# Shaping a minibinder against adenylate kinase

The target is adenylate kinase from Paenibacillus alvei, or possibly one domain of it. The site combines helices, a short stretch of strand and several loops, and offers a mix of hydrophobic and charged side chains.

The target's sequence: MKKLLFVGGVHGVGKTHVCESISKKFNIPTYSASSLISSRKKEMFSKNKRVSDIDHNQDLLIDALSQLGLEENYYLLEGHFCLLNKVGEITRVPKETFFKLSPEVIIVLTDRVEAISHRLKNRDDTHYDLVFLDEFQHEEISYAKEIAELLKIPYYEYNYTVSKGLFEKQIGDHLNK

The 67-residue starting binder: MTIKEYLEKVKGMSFEEAYEYLKKRLPSRVFFKLSVRREQNPGISDEDEVDVDDLEEFLEAYSEEES

In silico complex, binder last:
């Protein structure tokens, strides 16, 4: 049985920082979906398996996780519920991916869109559309809740700026069950 | 600048070069979408050659809004 804690949230929300902090505090491994997919592609010696194909990347993720041998241990996986398709439209990751991942809990990190935009501006040195970012975060949250209902697992939503301490407590409580 | 002119200019560039070129020339909301799509395709490194067919599809959708 996999002991996966799935951590969602839009680009720029701070998932990696939070997951690394939790990993260190509770001594559990953390992985990113993007890093696992990238490593799998390098192992296949395929620099040009063109992959704006969301489904193909999710299949690679499932394969990468199966190779890690994590069946009896807790781990964090940071990823996304929604991505952009080839024309830049918000698109839901197929639900079959989440049935295959079989997380024990879904956690979505949120923040005010202005804070997310500020982090992205510091990274990219450009201004971002707050209306689109708000829509993107709304869809991430909405779909994450839907998936948690379909899987019949707990859903937790944490504001990165305001709720960091509560998030760490909730994780600790879950790990002690 | 036309879609053909953008594509011709970035053809043969790395992803890093092409995205820096487009960052200076596209509206920020359009460039944001490009940067997100780049992040979600993690098999592409900064040194990989930019995919002009993928850009063409995206830029056509954007240019309809510019009209």
């Amino acid at each position: 049985m996999k002991k996966l804690l799935f951590v969602g949230g839009v680009h720029g929300v701070g998932k990696t920082h939070v997951c690394e902090s939790i990993s260190k505090k509770f001594n559990i491994p953390t992985y990113s979906a993007s890093s696992l997919i990238s490593s799998r592609k390098k192992e296949m010696f395929s620099k040009n398996k063109r992959v704006s194909d969301i489904d193909h990347n999710q299949d690679l993720l499932i394969d990468a996780l199966s190779q890690l041998g994590l069946e009896e241990n807790y781990y964090l996986l940071e990823g996304h519920f929604c991505l952009l398709n080839k024309v830049g439209e918000i698109t839901r990751v197929p639900k079959e991916t989440f049935f295959k991942l079989s997380p024990e809990v879904i956690i979505v990190l949120t923040d005010r869109v202005e804070a997310i935009s500020h982090r992205l501006k510091n990274r990219d040195d450009t201004h971002y559309d707050l209306v689109f970012l708000d829509e993107f975060q709304h869809e991430e949250i909405s779909y994450a809740k839907e998936i948690a209902e379909l899987l019949k697992i707990p859903y937790y939503e944490y504001n990165y700026t305001v709720s960091k301490g509560l998030f760490e407590k909730q994780i600790g409580d879950h790990l002690n069950k | 600048m036309t879609i053909k002119e953008y594509l011709e200019k970035v053809k043969g560039m790395s992803f890093e070069e092409a995205y820096e070129y487009l960052k200076k020339r596209l509206p920020s909301r359009v460039f944001f979408k490009l940067s997100v799509r780049r992040e979600q395709n993690p098999g592409i490194s900064d040194e990989d050659e930019v995919d002009v067919d993928d850009l063409e599809e995206f830029l056509e959708a954007y240019s309809e809004e510019e009209s």

All structures and binding changes described here are a computational model's predictions, not experimental observations. Each design is made from the best one so far, the current lead, and compared with it.

## Helices 3 and 4 against the target

What happens with methionine in place of the binder's Ala61, which rests against the target's Val87 from helix 4? The modelled interface deteriorates sharply, and no reliable binding pose emerges. Methionine is much longer than alanine, so the likely explanation is that this spot has little spare room. The starting binder remains the current lead.

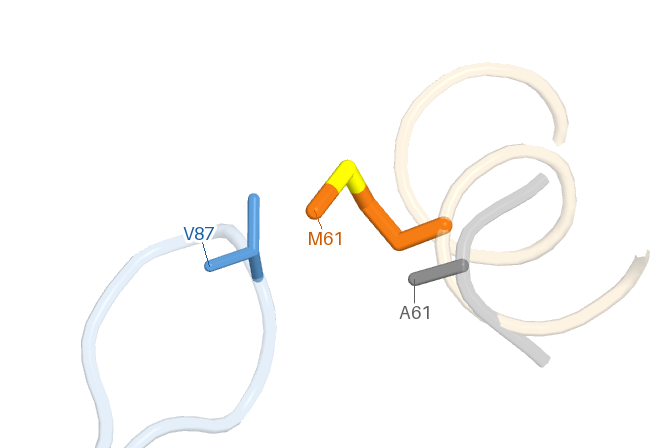
Methionine in place of Ala61 near the target's Val87, with the old side chain gray, the new one orange and target residues blue. Throughout, dashed lines are the polar contacts of just the one model drawn; only those that persist from model to model count as bonds in the text.

How about methionine in place of Phe32, a helix 3 residue that lies against the target's Leu120, Tyr128, Phe132 and Leu133? The edit is predicted to be harmless, but brings no clear gain and is not kept. Methionine touches the target's Tyr128, Asp129 and Phe132 but neither leucine. The binder's Ser35 gains a hydrogen bond to Tyr128, while its Arg29 leaves Asp129. These gains and losses may simply cancel.

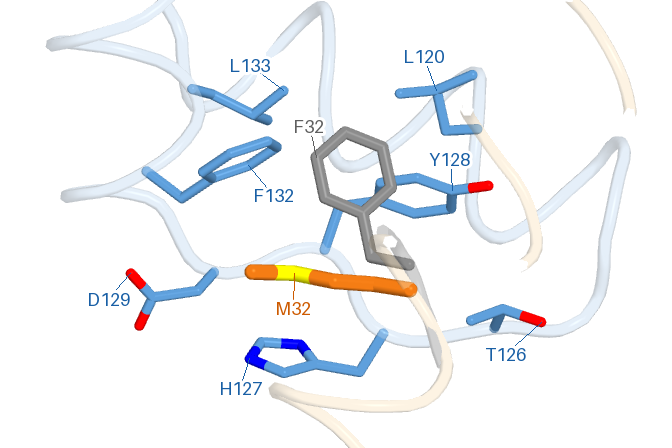
Methionine in place of Phe32, with target residues including Leu120, Tyr128, Asp129, Phe132 and Leu133.

What follows from isoleucine in place of both Val36 and Arg37, together with threonine in place of Pro42? Val36 touches the target's His11, Leu84 and Phe136. Arg37 lies along the target's Leu84 and Lys86 and hydrogen-bonds to the backbone of Asn85 and Lys86. Pro42, in a loop, meets the target's Ser34, Ile37 and Ser38.

This design is a better predicted binder and becomes the current lead. Ile36 keeps valine's partners and adds the target's Tyr128. Ile37 retains Leu84 but gives up the hydrogen bonds, and Thr42 touches the target's Ser34 while its backbone bonds to Lys41. The binder's Asp54 also forms a salt bridge with the target's Lys86. Fuller hydrophobic packing around Leu84 is a plausible reason, though no single edit can be credited.

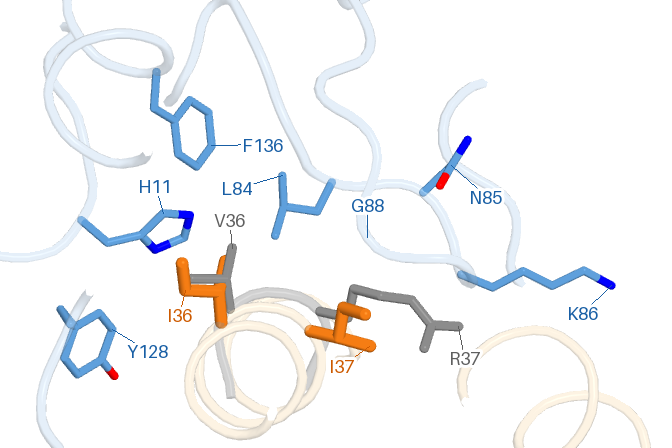
Isoleucine in place of Val36 and Arg37, with target residues including His11, Leu84, Lys86, Tyr128 and Phe136.

The binder's Glu39 hydrogen-bonds to the target's His11 and forms a salt bridge with Arg123, so what does arginine in place of Glu39 do? Predicted binding is essentially unchanged, and the current lead stays. The new arginine sits near the like charge of Arg123 but pairs with the target's Asp124. With opposite charges side by side, this patch can apparently accommodate either sign.

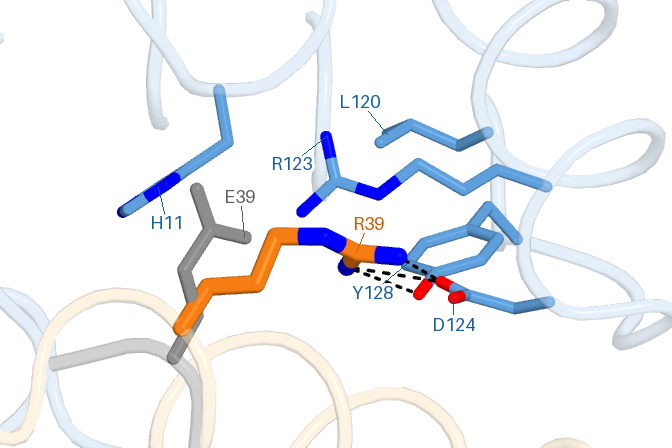
Arginine in place of Glu39, with target residues including His11, Arg123 and Asp124.

How does a design fare with valine in place of both Lys33 and Ile36, and tyrosine in place of Asp54? Lys33 lies against the target's Leu84, Gly88 and Phe132, Ile36 contacts His11, Leu84, Tyr128 and Phe136, and Asp54 pairs with Lys86. The combination is predicted to be very harmful, leaves no credible pose and is dropped. Valine at 36 is tolerated in the starting binder, so suspicion falls more on shortening residue 33 or removing the charge at 54, but this design cannot separate them.

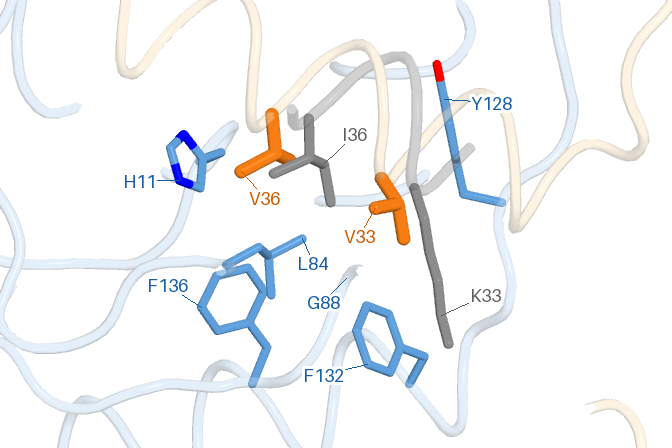
Valine in place of Ile36 and Lys33, with target residues including His11, Leu84, Gly88, Tyr128 and Phe132.

What does methionine in place of Phe32 do now that Ile36, Ile37 and Thr42 are present? In the current lead, the ring touches the target's Tyr128, Asp129 and Phe132. This time the modelled interface improves, and the edit is carried forward. Methionine keeps those partners, and the binder's Ser35 again bonds to Tyr128. Phe32 has already lost touch with the target's Leu120 and Leu133 in this background, so the swap may now cost less. An edit's value can depend on its neighbors.

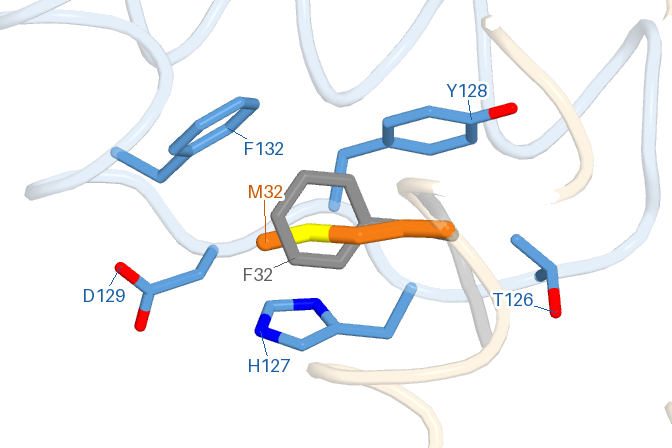
Methionine in place of Phe32, with target residues including Tyr128, Asp129 and Phe132.

## The binder's loop and the patch around the target's Val87

What comes of glutamate in place of Asn41, asparagine in place of Glu57 and alanine in place of Glu65? Of these binder residues, only Glu57 has steady contacts in the current lead, with the target's Lys86 and Val87. The design is a poorer predicted binder and is set aside. Glu41 forms a salt bridge with the target's Lys41 and Ala65 reaches Val87, but Asn57 holds no lasting contact. The binder's Gln40 also stops packing against the target's Leu84, and its Gly43 loses a backbone hydrogen bond to Ser38. The new contacts seem not to repay those losses.

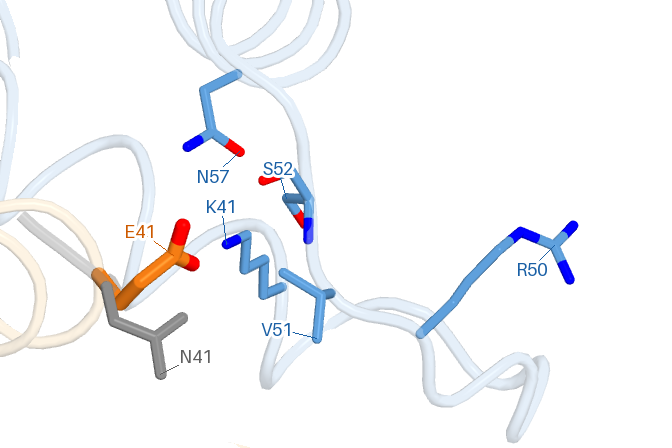
Glutamate in place of Asn41, with target residues including Lys41, Arg50, Val51 and Asn57.

The binder's Phe58 leans on the target's Val87, so how does tryptophan in place of Phe58 compare? It is predicted to diminish binding greatly and is not kept. Tryptophan only grazes the target's Lys86. Both it and the binder's Glu57 lose Val87, and the bond from Gly43 to the target's Ser38 disappears. The larger ring probably cannot settle where phenylalanine does.

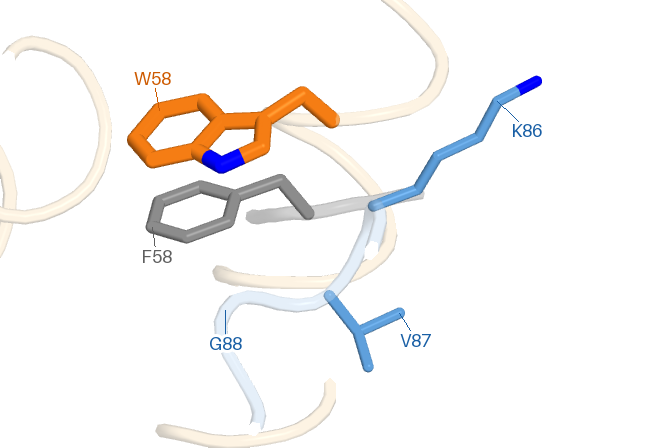
Tryptophan in place of Phe58, with the target's Lys86, Val87 and Gly88.

And tyrosine in place of Phe58, along with histidine in place of Tyr19 and serine in place of Asp51? Phe58 touches the target's Val87, while the other two have no regular partner there. The modelled interface deteriorates badly, so the current lead stands. His19 and Ser51 remain out of contact, and Tyr58 meets the target's Val51 instead of Val87. Hydrogen bonds appear elsewhere, but the binder's Ser35, Asp54 and Glu57 lose their links to the target's Tyr128, Lys86 and Val87, respectively. As with tryptophan, losing Val87 is a likely cause, although the accompanying edits may contribute.

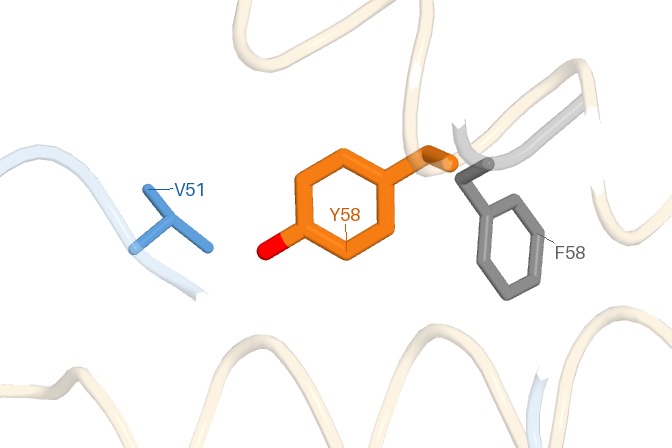
Tyrosine in place of Phe58 near the target's Val51, with the old binder laid onto the new pose.

## Along the face of helix 3

What is the effect of glutamine in place of Met32, phenylalanine in place of Lys33 and glutamate in place of Asp51? Met32 touches the target's Tyr128, Asp129 and Phe132, Lys33 touches Leu84, Gly88 and Phe132, and Asp51 has no steady partner. This is a far poorer predicted binder, with no dependable pose, and it is discarded. A polar amide may suit the aromatic patch poorly, or a rigid ring may not fit where lysine's flexible chain lies.

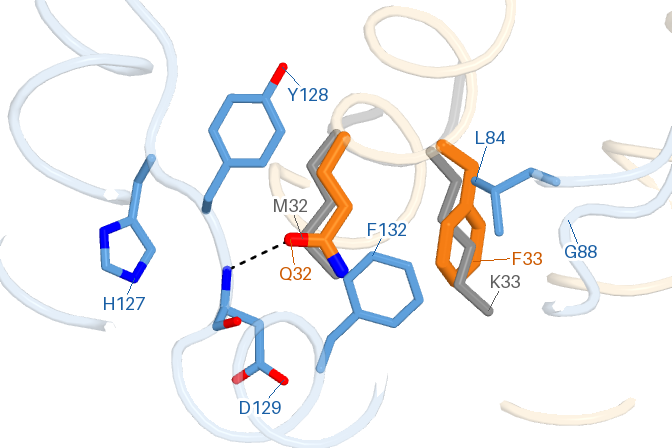
Glutamine in place of Met32 and phenylalanine in place of Lys33, with target residues including Leu84, Gly88, Tyr128 and Phe132.

What about tryptophan in place of Glu39, the partner of the target's His11 and Arg123? The edit is predicted to be harmless, without displacing the current lead. The ring lies against Arg123, while both residue 39 and the binder's Ile36 lose His11. New hydrogen bonds from the binder's Lys23 and Thr42, to the target's Asp125 and Ser38 respectively, may help make up the difference.

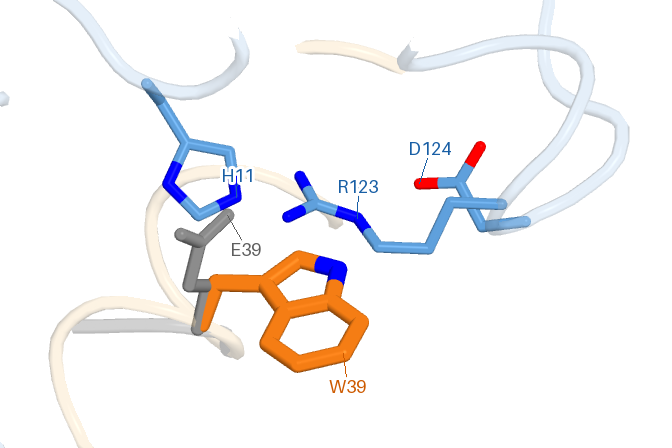
Tryptophan in place of Glu39, with the target's His11, Arg123 and Asp124.

How does methionine in place of Glu39 fare, given the same starting contacts with the target's His11 and Arg123? The modelled interface holds steady, and glutamate stays. Methionine nestles against the target's His11, Leu120 and Tyr128, trading polar bonds for packing. Since arginine, tryptophan and methionine all do about as well as glutamate, the original salt bridge appears dispensable.

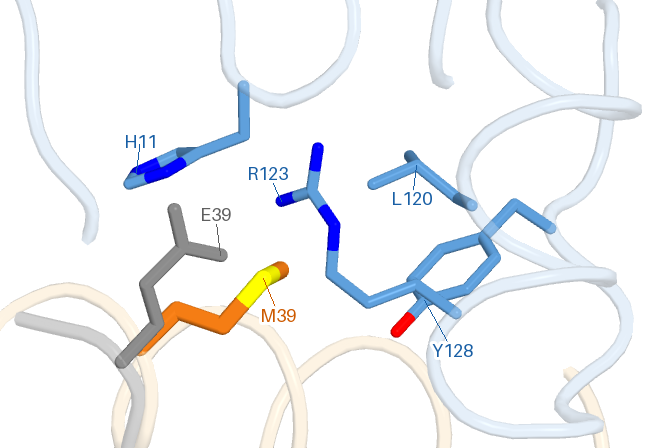
Methionine in place of Glu39, with the target's His11, Leu120, Arg123 and Tyr128.

What does glycine in place of Lys33 do, where lysine spans the target's Leu84, Gly88 and Phe132? It is predicted to be severely harmful, yields no trustworthy pose and is rejected. Made alone, this edit shows that the position matters to the model. Lysine's long hydrocarbon stem probably supplies useful packing, and glycine may also weaken the helix. The valine and phenylalanine designs are consistent with a need for a long, flexible side chain, though both carry other edits.

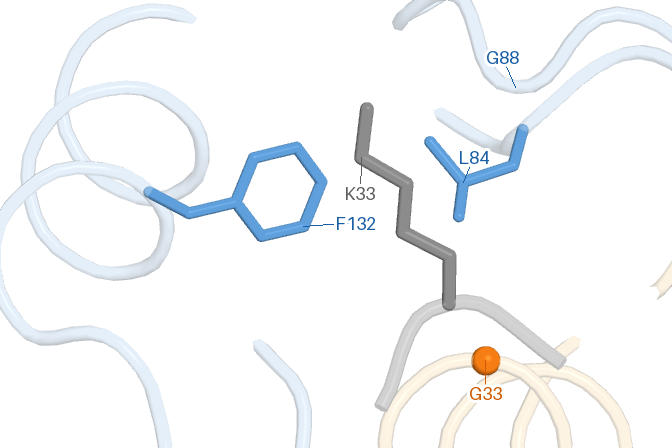
Glycine in place of Lys33, with the target's Leu84, Gly88 and Phe132.

## The binder's C-terminus and the target's strand

What happens with leucine in place of Glu66, a helix 4 residue with no steady target contact? The edit is predicted to boost binding, and this design becomes the current lead. Leu66 has no lasting contact either, but the binder's Tyr62 now packs against the target's Val87 and hydrogen-bonds to its backbone. The effect seems indirect, perhaps through a shift in helix 4, and the contacts do not reveal how it arises.

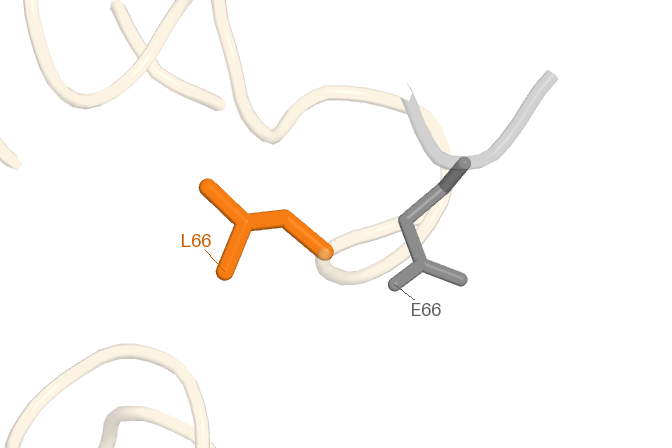
Leucine in place of Glu66, with the old binder laid onto the new pose and no target residue close enough to draw.

How does the binder respond to phenylalanine in place of both Ile37 and Gln40, plus leucine in place of Glu49? Ile37 touches the target's Leu84 and Lys86. Gln40 contacts His11, Leu83 and Leu84 and bonds to the Leu84 backbone, while Glu49 has no regular target partner. The modelled interface deteriorates drastically, no convincing pose remains, and the edits are dropped. Two rings may crowd the strand, and phenylalanine cannot make glutamine's side-chain hydrogen bond, but the individual effects are unresolved.

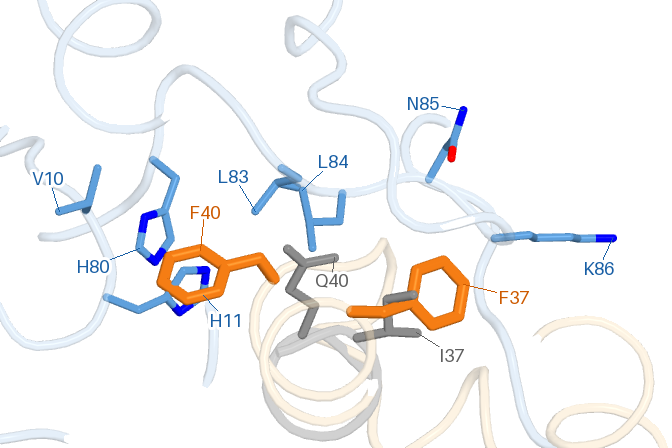
Phenylalanine in place of Gln40 and Ile37, laid onto the earlier design's pose, with target residues including His11, Leu83, Leu84 and Lys86.

## What this target wants from a binder

The best design overall carries Met32, Ile36, Ile37, Thr42 and Leu66. It is a far better predicted binder than the start, and the model is confident in its interface.

Its sequence: MTIKEYLEKVKGMSFEEAYEYLKKRLPSRVFMKLSIIREQNTGISDEDEVDVDDLEEFLEAYSEELS

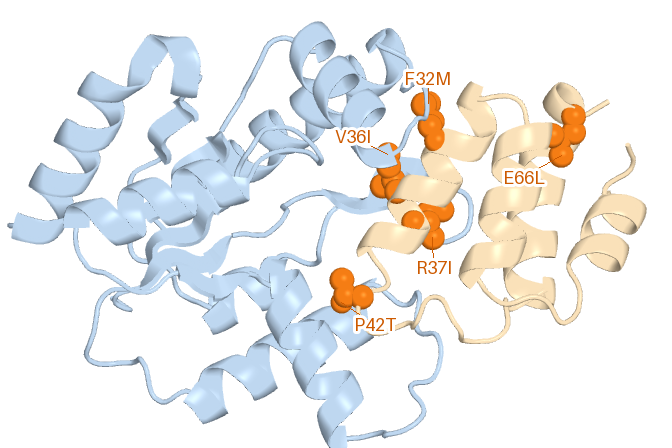
The whole final complex, with the target pale blue, the binder pale orange and side chains that differ from the start as orange spheres.

The predictions favor a helix 3 that packs closely against the target's Leu84, Tyr128, Phe132 and Phe136. That means flexible, hydrophobic methionine at binder position 32, long-chained lysine at 33, and isoleucines at 36 and 37, whose benefit is seen only together with Thr42. The binder's Ser35 and Gln40 add hydrogen bonds to the target's Tyr128 and Leu84 backbone. Position 39 accepts charged, aromatic or aliphatic side chains.

On helix 4, the predictions favor surrounding the target's Val87 with Glu57, Phe58, a small Ala61 and Tyr62, while Asp54 pairs with the target's Lys86. Leucine at 66 appears to help from outside the interface.

The predictions argue against methionine at 61, tryptophan at 58 and glycine at 33. Less certainly, because other edits accompany them, they also discourage tyrosine at 58, glutamine at 32, valine or phenylalanine at 33, rings at 37 and 40, and giving up the acidic side chains at 54 and 57.